# Designing an antibody Fv against a bacterial sterol carrier family protein

This site on a bacterial sterol carrier family protein poses a mixed chemical problem. Its helices present a phenylalanine and several methionines, while the neighbouring strand and loops offer charged side chains and polar backbone groups. A binder has to cover the greasy surface while compensating any polar group it takes away from water.

Target sequence: MNEVIKTAIHALEEKLPNGFDGSVKFEIENEGSVIVNETGCSESSDEADCTLTADKETFQDIMSGDLNSTAAFMQGKLKVDGDMGMAMRLASILA

Starting Fv: VH: QVQLQESGPGLVKPSETLSLTCAVSGYSISSGIAGGWIRQPPGKGLEWIGSILFNGYTNYNPSLKSRVTISVDTSKNQFSLKLSSVTAADTAVYYCAGLFKESGGPINWGQGTLVTVSS VL: QSVLTQPPSVSAAPGQKVTISCSGSSSNIGAGLVSWYQQLPGTAPKLLIYDDSNRPSGIPDRFSGSKSGTSATLGITGLQTGDEADYYCGTLLLLFIIVFGGGTKLEIK

A model of the two together, with the target as the first chain:
């Protein structure tokens, strides 16, 4: 597991200490994928109900609060695919 | 420079389907992010109708959801609105809007088109 | 029934300053990007502010926008009679969802 993925898991666990009601995959371009679900957060390339795709800088900026996830979406830096209701719920929690 | 232009009938009979098209010029919507529809009834406020990501995923205003269909045709560089079972309450100026990969700028709006629902 | 709450009207004299409030929630104003629109009588809405505080080209700096928590504010200084209009706040959300306020009528005495 590379350091970017380790850091991503740690950041998501802090934001979602009780997991997430649904399944969201974070695809971090050129680094790997992380899934958040009811049991927590882990490195995984499995299918999820919703997929969020960004480069590592964009993901780091969202998790630190330096970039609003809606702004990232509006700039084309964050792509959303699958169950959009899960994306909206997650964006609201991470705000 | 991206431009959006609404087109469609200005008069629709009650119970029929209102159908509008937004033509996008100056940008390929297959490279864009999203399109949407907003309306304003005479003397009233702005109301979001719905949006479509150009990958085909839609979101609709819950108050209209049962009557709304938004679609995209990338080969024509257009997206569209269908609103079924219209009544006089659906008389409004209809605007299309778009979100394209132009960093640092506002969303793009069309000029708007009045649609009257009348017998 | 607008999701965002604006005062129905405000009034001021020429040369004065006015603020127009827009109240929402963590799921709309808190999570999204606020825009403001001016609508002169009989015309289409015109964008004044986007991304909470940015002015598009051609909008004078006497128009300003700000956001704090779940509220947003439009400020207008140096009021002119041509500013008499309806003003709408809106919030852009993820997936290009848009939420509007009910509008505020600005009257110039």

All structures and binding outcomes here come from prediction, not measurement. Binder residues are marked HC (heavy chain) or LC (light chain), and unmarked residues belong to the target. Numbering is sequential along each chain and follows no antibody scheme. Each candidate is built on, and compared with, the baseline: the best design up to that point.

## HC K101V

On a quick pass, HC K101V seems neutral for predicted binding. HC Lys101, in CDR-H3, sits near the like-charged Lys79. Valine removes that pairing but only grazes Gln75 and Gly76, and LC Leu92 loses contact with Met74. Any relief from repulsion may be small or offset. The starting design remains the baseline.

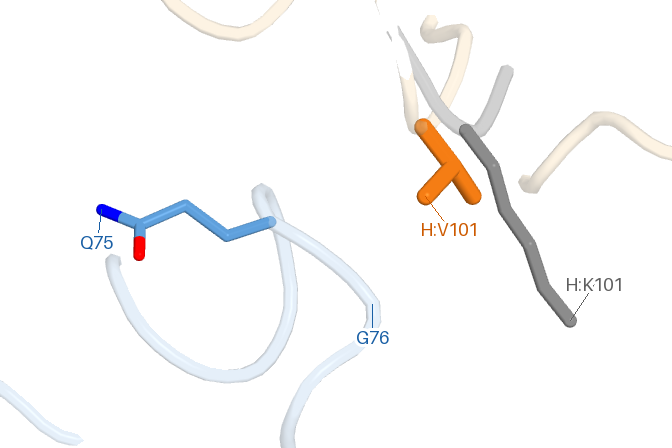
HC K101V, with the old side chain in gray, the new one in orange, and target residues Gln75 and Gly76 in blue. Dashes in these pictures mark polar contacts in a single prediction; the description keeps to bonds found in a majority of the models.

## LC L94Y and L95Y

With LC L94Y and L95Y, the candidate is predicted to bind about as strongly as the baseline. The two CDR-L3 leucines together cover Phe73, Val80, Met84, Ala87 and Met88. LC Tyr94 reaches more of the surface and hydrogen-bonds to Ser69, while LC Tyr95 bonds to the Gly82 backbone but leaves Phe73 and Met88.

Other contacts shift both ways, with HC Tyr57 losing Met84 and LC Ile97 gaining it. The gains and losses may cancel, and neither mutation is kept.

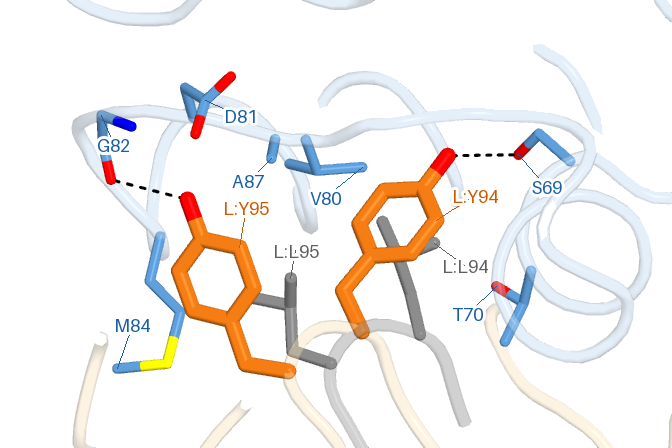
LC L94Y and L95Y with target residues including Ser69, Val80, Gly82 and Met84.

## HC L99H

On this prediction, HC L99H would make binding stronger. HC Leu99, in CDR-H3, lies against Phe73 and Met74. Histidine gives up Phe73 but stays against Met74 and hydrogen-bonds to its backbone. In CDR-L1, LC Gly32 and LC Leu33 also pick up Asn68. A ring that can both pack and satisfy a backbone group plausibly suits this spot better than a hydrocarbon. This candidate becomes the baseline.

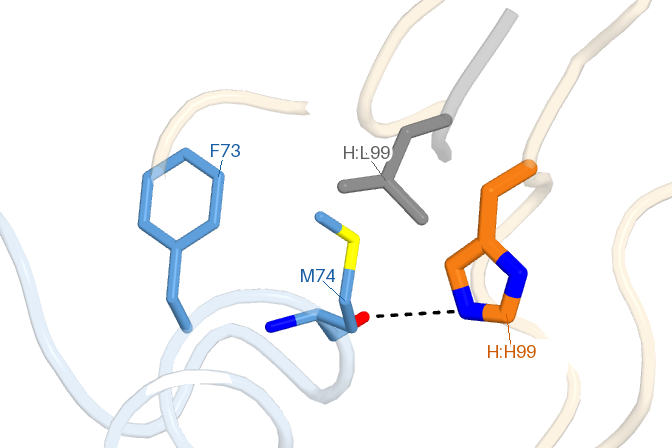
HC L99H with target residues Phe73 and Met74.

## LC L94H

LC L94H is flagged in the prediction as probably much looser than the baseline. Leucine here contacts Phe73, Ala87 and Met88. Histidine leaves all three and turns to Ser69, Thr70 and Ala91, hydrogen-bonding to the first two, while LC Leu93 also loses Met88. The polar bonds apparently cannot repay the lost hydrophobic packing, and the mutation is dropped.

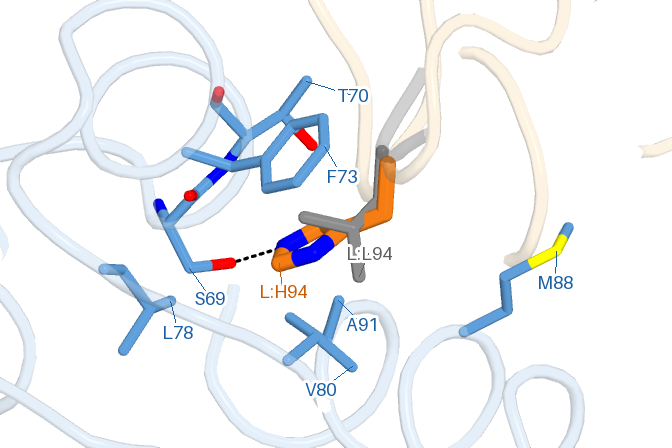
LC L94H with target residues including Ser69, Thr70, Phe73 and Met88.

## HC K101Q

A quick look at HC K101Q suggests no real change in predicted binding. In the current baseline the lysine only brushes Gln75 and Gly76, and glutamine makes similarly faint contact with Met74. Together with the valine result, this suggests that the side chain contributes little. The lysine stays.

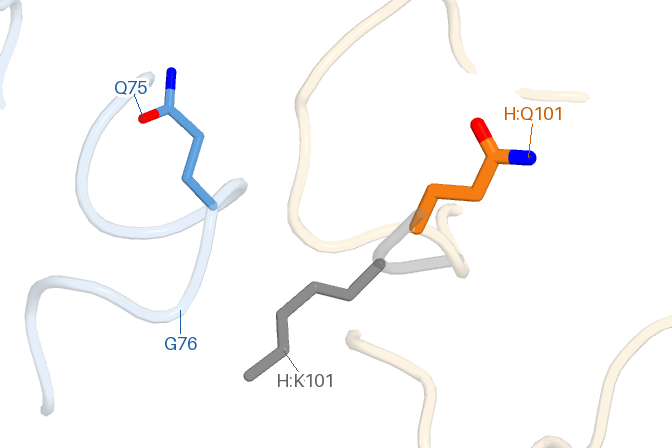
HC K101Q with target residues Gln75 and Gly76.

## LC L33H

Once evaluated, LC L33H is expected to bind far more weakly than the baseline. LC Leu33, in CDR-L1, rests against Asn68, Thr70 and Ala71. The mutant cannot be placed reliably on the target, so its contacts are unknown. A rigid polar ring may fit poorly here, though that is only an inference. The leucine is retained.

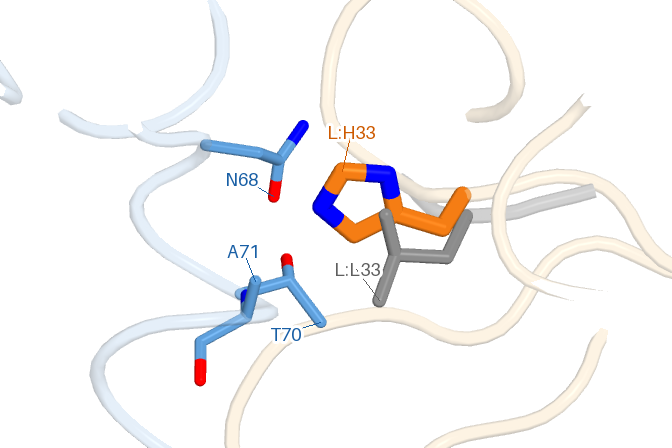
LC L33H laid onto the earlier design's pose, with target residues Asn68, Thr70 and Ala71.

## LC L94F and L95P

As modelled, LC L94F with L95P would leave binding about the same. LC Phe94 keeps the leucine's contacts, including the bond from its own backbone to Thr70, and extends to Val80 and Met84. LC Pro95 holds Met84 and exchanges Phe73 for Met88, while HC Leu53 moves from Phe73 to Met84. One nonpolar arrangement seems to substitute for another, and the pair is not carried forward.

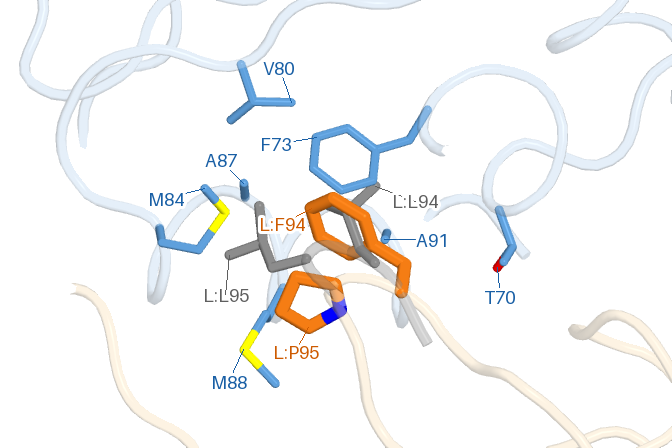
LC L94F and L95P with target residues including Phe73, Val80, Met84 and Met88.

## LC L95H

The prediction flags LC L95H as probably looser than the baseline. Histidine keeps Met84 and trades Phe73 for Val80. Its neighbours LC Leu93 and LC Leu94 both lose Met88, and the latter also loses its backbone bond to Thr70. The earlier tyrosine pair gives up Phe73 at this position without a net cost, so disturbance of the surrounding loop is the likelier explanation. The baseline is unchanged.

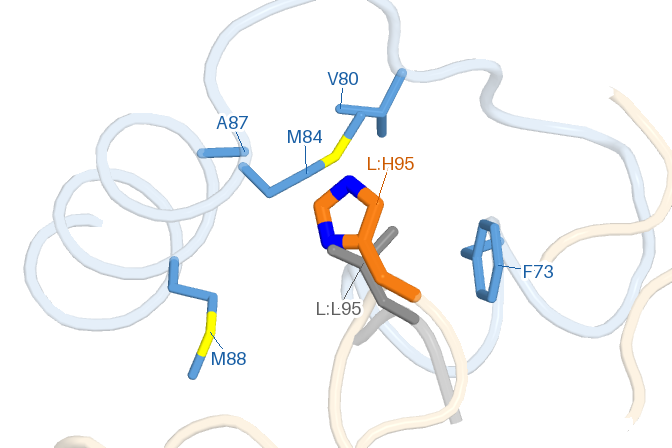
LC L95H with target residues including Phe73, Val80, Met84 and Met88.

## LC G30T and L94I

On a quick pass, LC G30T with L94I seems to leave computed binding unchanged. LC position 30 is peripheral: glycine skims Ala95, and threonine skims Asn68 as well. LC Ile94 preserves the Thr70 bond and the packing against Phe73 and Met88, exchanging Ala87 for Ala91. LC Leu33 loses Asn68, but the main hydrophobic contacts survive, which may explain the tie. Neither mutation is adopted.

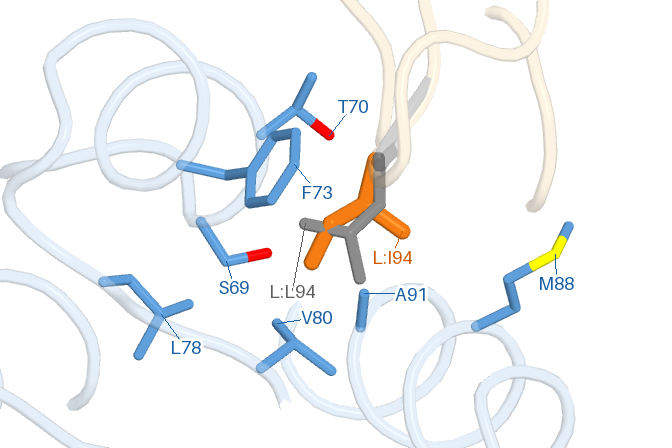
LC L94I with target residues including Thr70, Phe73, Met88 and Ala91.

## HC Y57N and LC L95P

With HC Y57N and LC L95P, the candidate is predicted to bind far more strongly than the baseline. HC Tyr57, in CDR-H2, simply leans on Met84. The smaller asparagine keeps that contact, settles against Gly82 and hydrogen-bonds to its backbone. Nearby, HC Asn55 gains a bond to the Val80 backbone, and HC Leu53 adds Val80 and Met84. LC Pro95 retains Phe73 and Met84 and adds Val80.

A closer fit of CDR-H2 along the target's strand appears to outweigh the loss of the LC Ala31 bond to Thr70 and the LC Leu94 contact with Met88. Neither mutation is tested alone, so the credit belongs to the pair. Both enter the baseline.

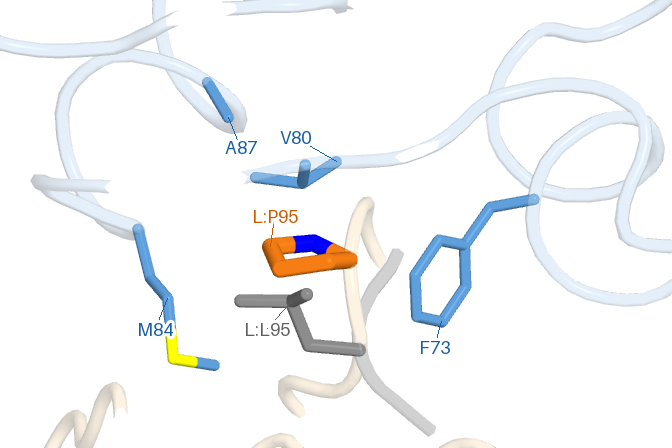
LC L95P with target residues Phe73, Val80, Met84 and Ala87.

## HC I107T

On this prediction, HC I107T would make binding much weaker. HC Ile107, in CDR-H3, hardly reaches Met74, and threonine makes no consistent contact, so direct interactions do not explain the large effect. Further away, CDR-H2 loses packing against Val80 and hydrogen bonds to Asp81 and Gly82. The isoleucine may support the binder's own shape, and it stays.

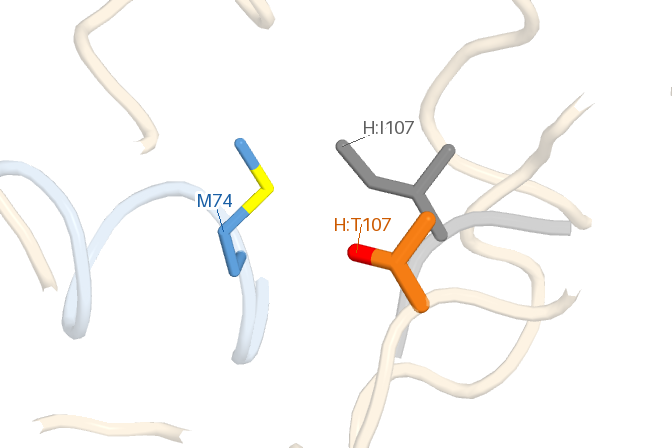
HC I107T with target residue Met74.

## HC N55M

HC N55M is flagged as probably looser than the baseline in the model. HC Asn55 hydrogen-bonds to the Val80 backbone and to Asp81. Methionine lacks the amide for those bonds and finds no lasting contact, while HC Asn57 loses its packing against Gly82. This stretch of strand seems to call for a polar partner, and the mutation is discarded.

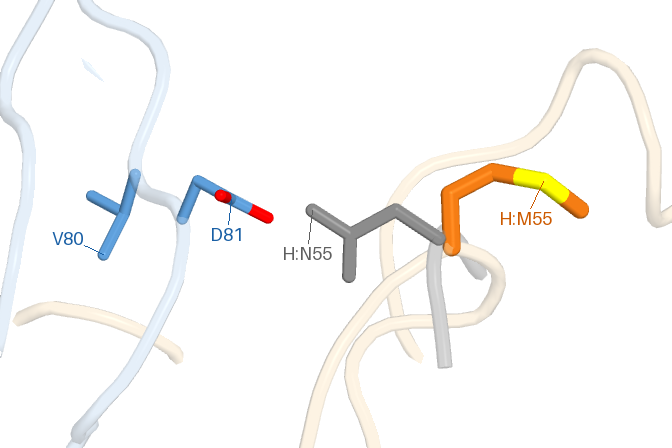
HC N55M with target residues Val80 and Asp81.

## HC S103T

A quick look at HC S103T suggests that it helps predicted binding. Serine and threonine at this CDR-H3 position both make only glancing contact with Met74 and Gln75. Elsewhere, LC Ile97 gains Met84 and LC Leu94 loses packing against Thr70. These contacts do not clearly explain the gain, although the branched threonine might steady the loop. The mutation joins the baseline.

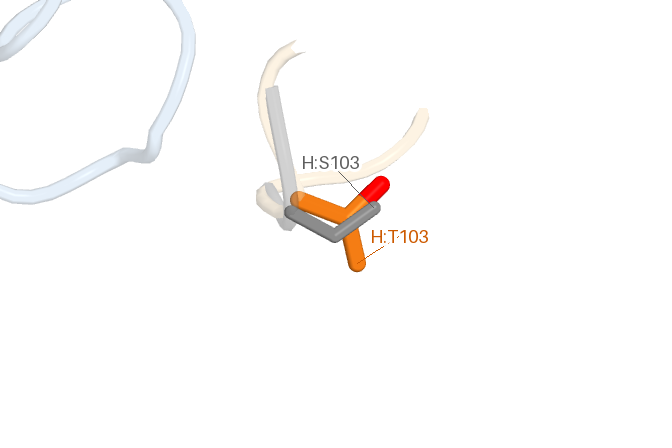
HC S103T, with no target residue close enough to be drawn.

## HC N57Y and G105R

Evaluated together, HC N57Y and G105R give much weaker predicted binding than the baseline. The restored tyrosine keeps Met84 but loses both the packing and the hydrogen bond at Gly82. In CDR-H3, arginine finds no stable partner where glycine lightly touches Met74. HC Glu102 loses its Gly76 contact and its salt bridge to Lys79, and HC Gly104 loses its backbone bond to Met74. Both loops are disturbed, so the cost cannot be assigned to one mutation. Both are dropped.

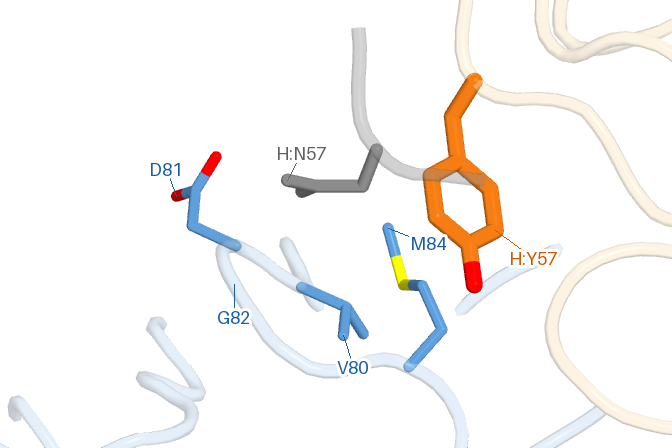
HC N57Y with target residues Val80, Asp81, Gly82 and Met84.

## HC S51Y and N55I

As modelled, HC S51Y with N55I would weaken binding greatly. Despite its size, HC Tyr51 only grazes Met84, as the serine does. HC Ile55 loses the bonds to Val80 and Asp81, HC Asn57 leaves Gly82, and HC Leu53 leaves Val80. This echoes the methionine result at HC position 55, though the added tyrosine may contribute too. The baseline stands.

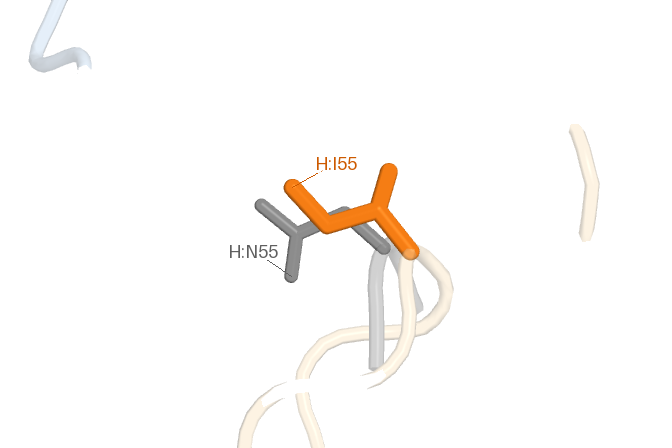
HC N55I, with the old binder laid onto the new pose and no target residue close enough to be drawn.

## HC L53D

The prediction flags HC L53D as probably far looser than the baseline. HC Leu53 sits against Phe73, Val80 and Met84, whereas aspartate scarcely reaches Val80. The hydrogen bonds from HC Asn55 and HC Asn57 disappear as well. A short, charged side chain is costly to bury in a nonpolar patch, and it probably unseats the rest of CDR-H2. The leucine is kept.

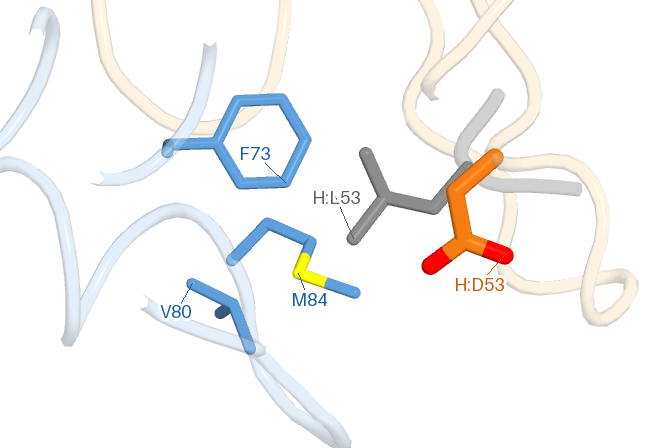
HC L53D with target residues Phe73, Val80 and Met84.

## HC H99D

On a quick pass, HC H99D seems to hurt predicted binding badly. Aspartate still touches Met74 but loses the backbone hydrogen bond, and CDR-H2 loses its contacts with Val80 and Asp81. Histidine can donate a hydrogen bond to a backbone carbonyl, while leucine and ionized aspartate cannot, which may explain why it outperforms both. Burying a charge could add a further cost. The mutation is not kept.

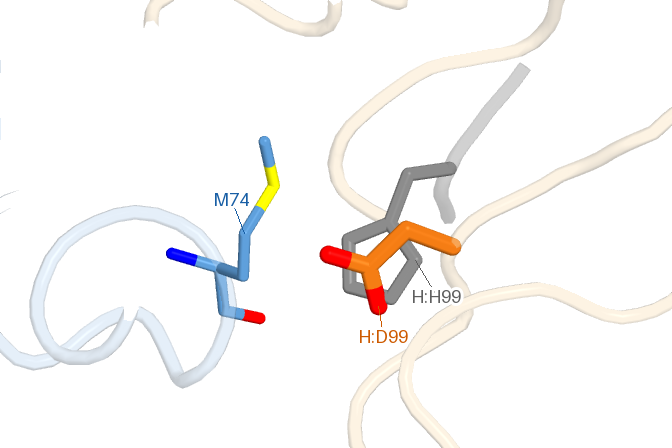
HC H99D with target residue Met74.

## The design with HC Y57N, L99H, S103T and LC L95P

The best design overall carries these four mutations. It is predicted to bind far more strongly than the starting Fv, and its interface is modelled with confidence.

Final Fv: VH: QVQLQESGPGLVKPSETLSLTCAVSGYSISSGIAGGWIRQPPGKGLEWIGSILFNGNTNYNPSLKSRVTISVDTSKNQFSLKLSSVTAADTAVYYCAGHFKETGGPINWGQGTLVTVSS VL: QSVLTQPPSVSAAPGQKVTISCSGSSSNIGAGLVSWYQQLPGTAPKLLIYDDSNRPSGIPDRFSGSKSGTSATLGITGLQTGDEADYYCGTLLLPFIIVFGGGTKLEIK

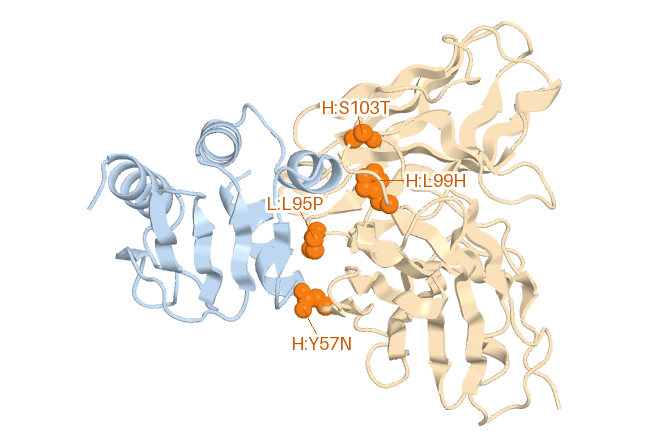
The whole final complex, with the target in pale blue, the binder in pale orange and the side chains that differ from the start as orange spheres.

## What this target wants from a binder

The predictions favor nonpolar cover for the patch around Phe73, Val80, Met84 and Met88, supplied by HC Leu53 and by LC Leu93, LC Leu94, LC Pro95 and LC Ile97. LC position 94 accepts isoleucine, phenylalanine or tyrosine within paired mutations, with no net gain. Leucine is also favored at LC position 33, against Asn68, Thr70 and Ala71.

Around that patch, they favor neutral side chains that hydrogen-bond to the target's backbone: HC Asn55 at Val80, HC His99 at Met74 and, alongside LC Pro95, HC Asn57 at Gly82. HC Glu102 adds a salt bridge to Lys79. HC Thr103 and HC Ile107 are preferred despite little direct contact, whereas HC position 101 is indifferent to the replacements tried.

The predictions argue against aspartate at HC positions 53 and 99, histidine at LC positions 33, 94 and 95, and nonpolar replacements for HC Asn55. They also disfavor combining HC Tyr57 with HC Arg105. New hydrogen bonds appear most useful when the neighbouring hydrophobic patch stays covered.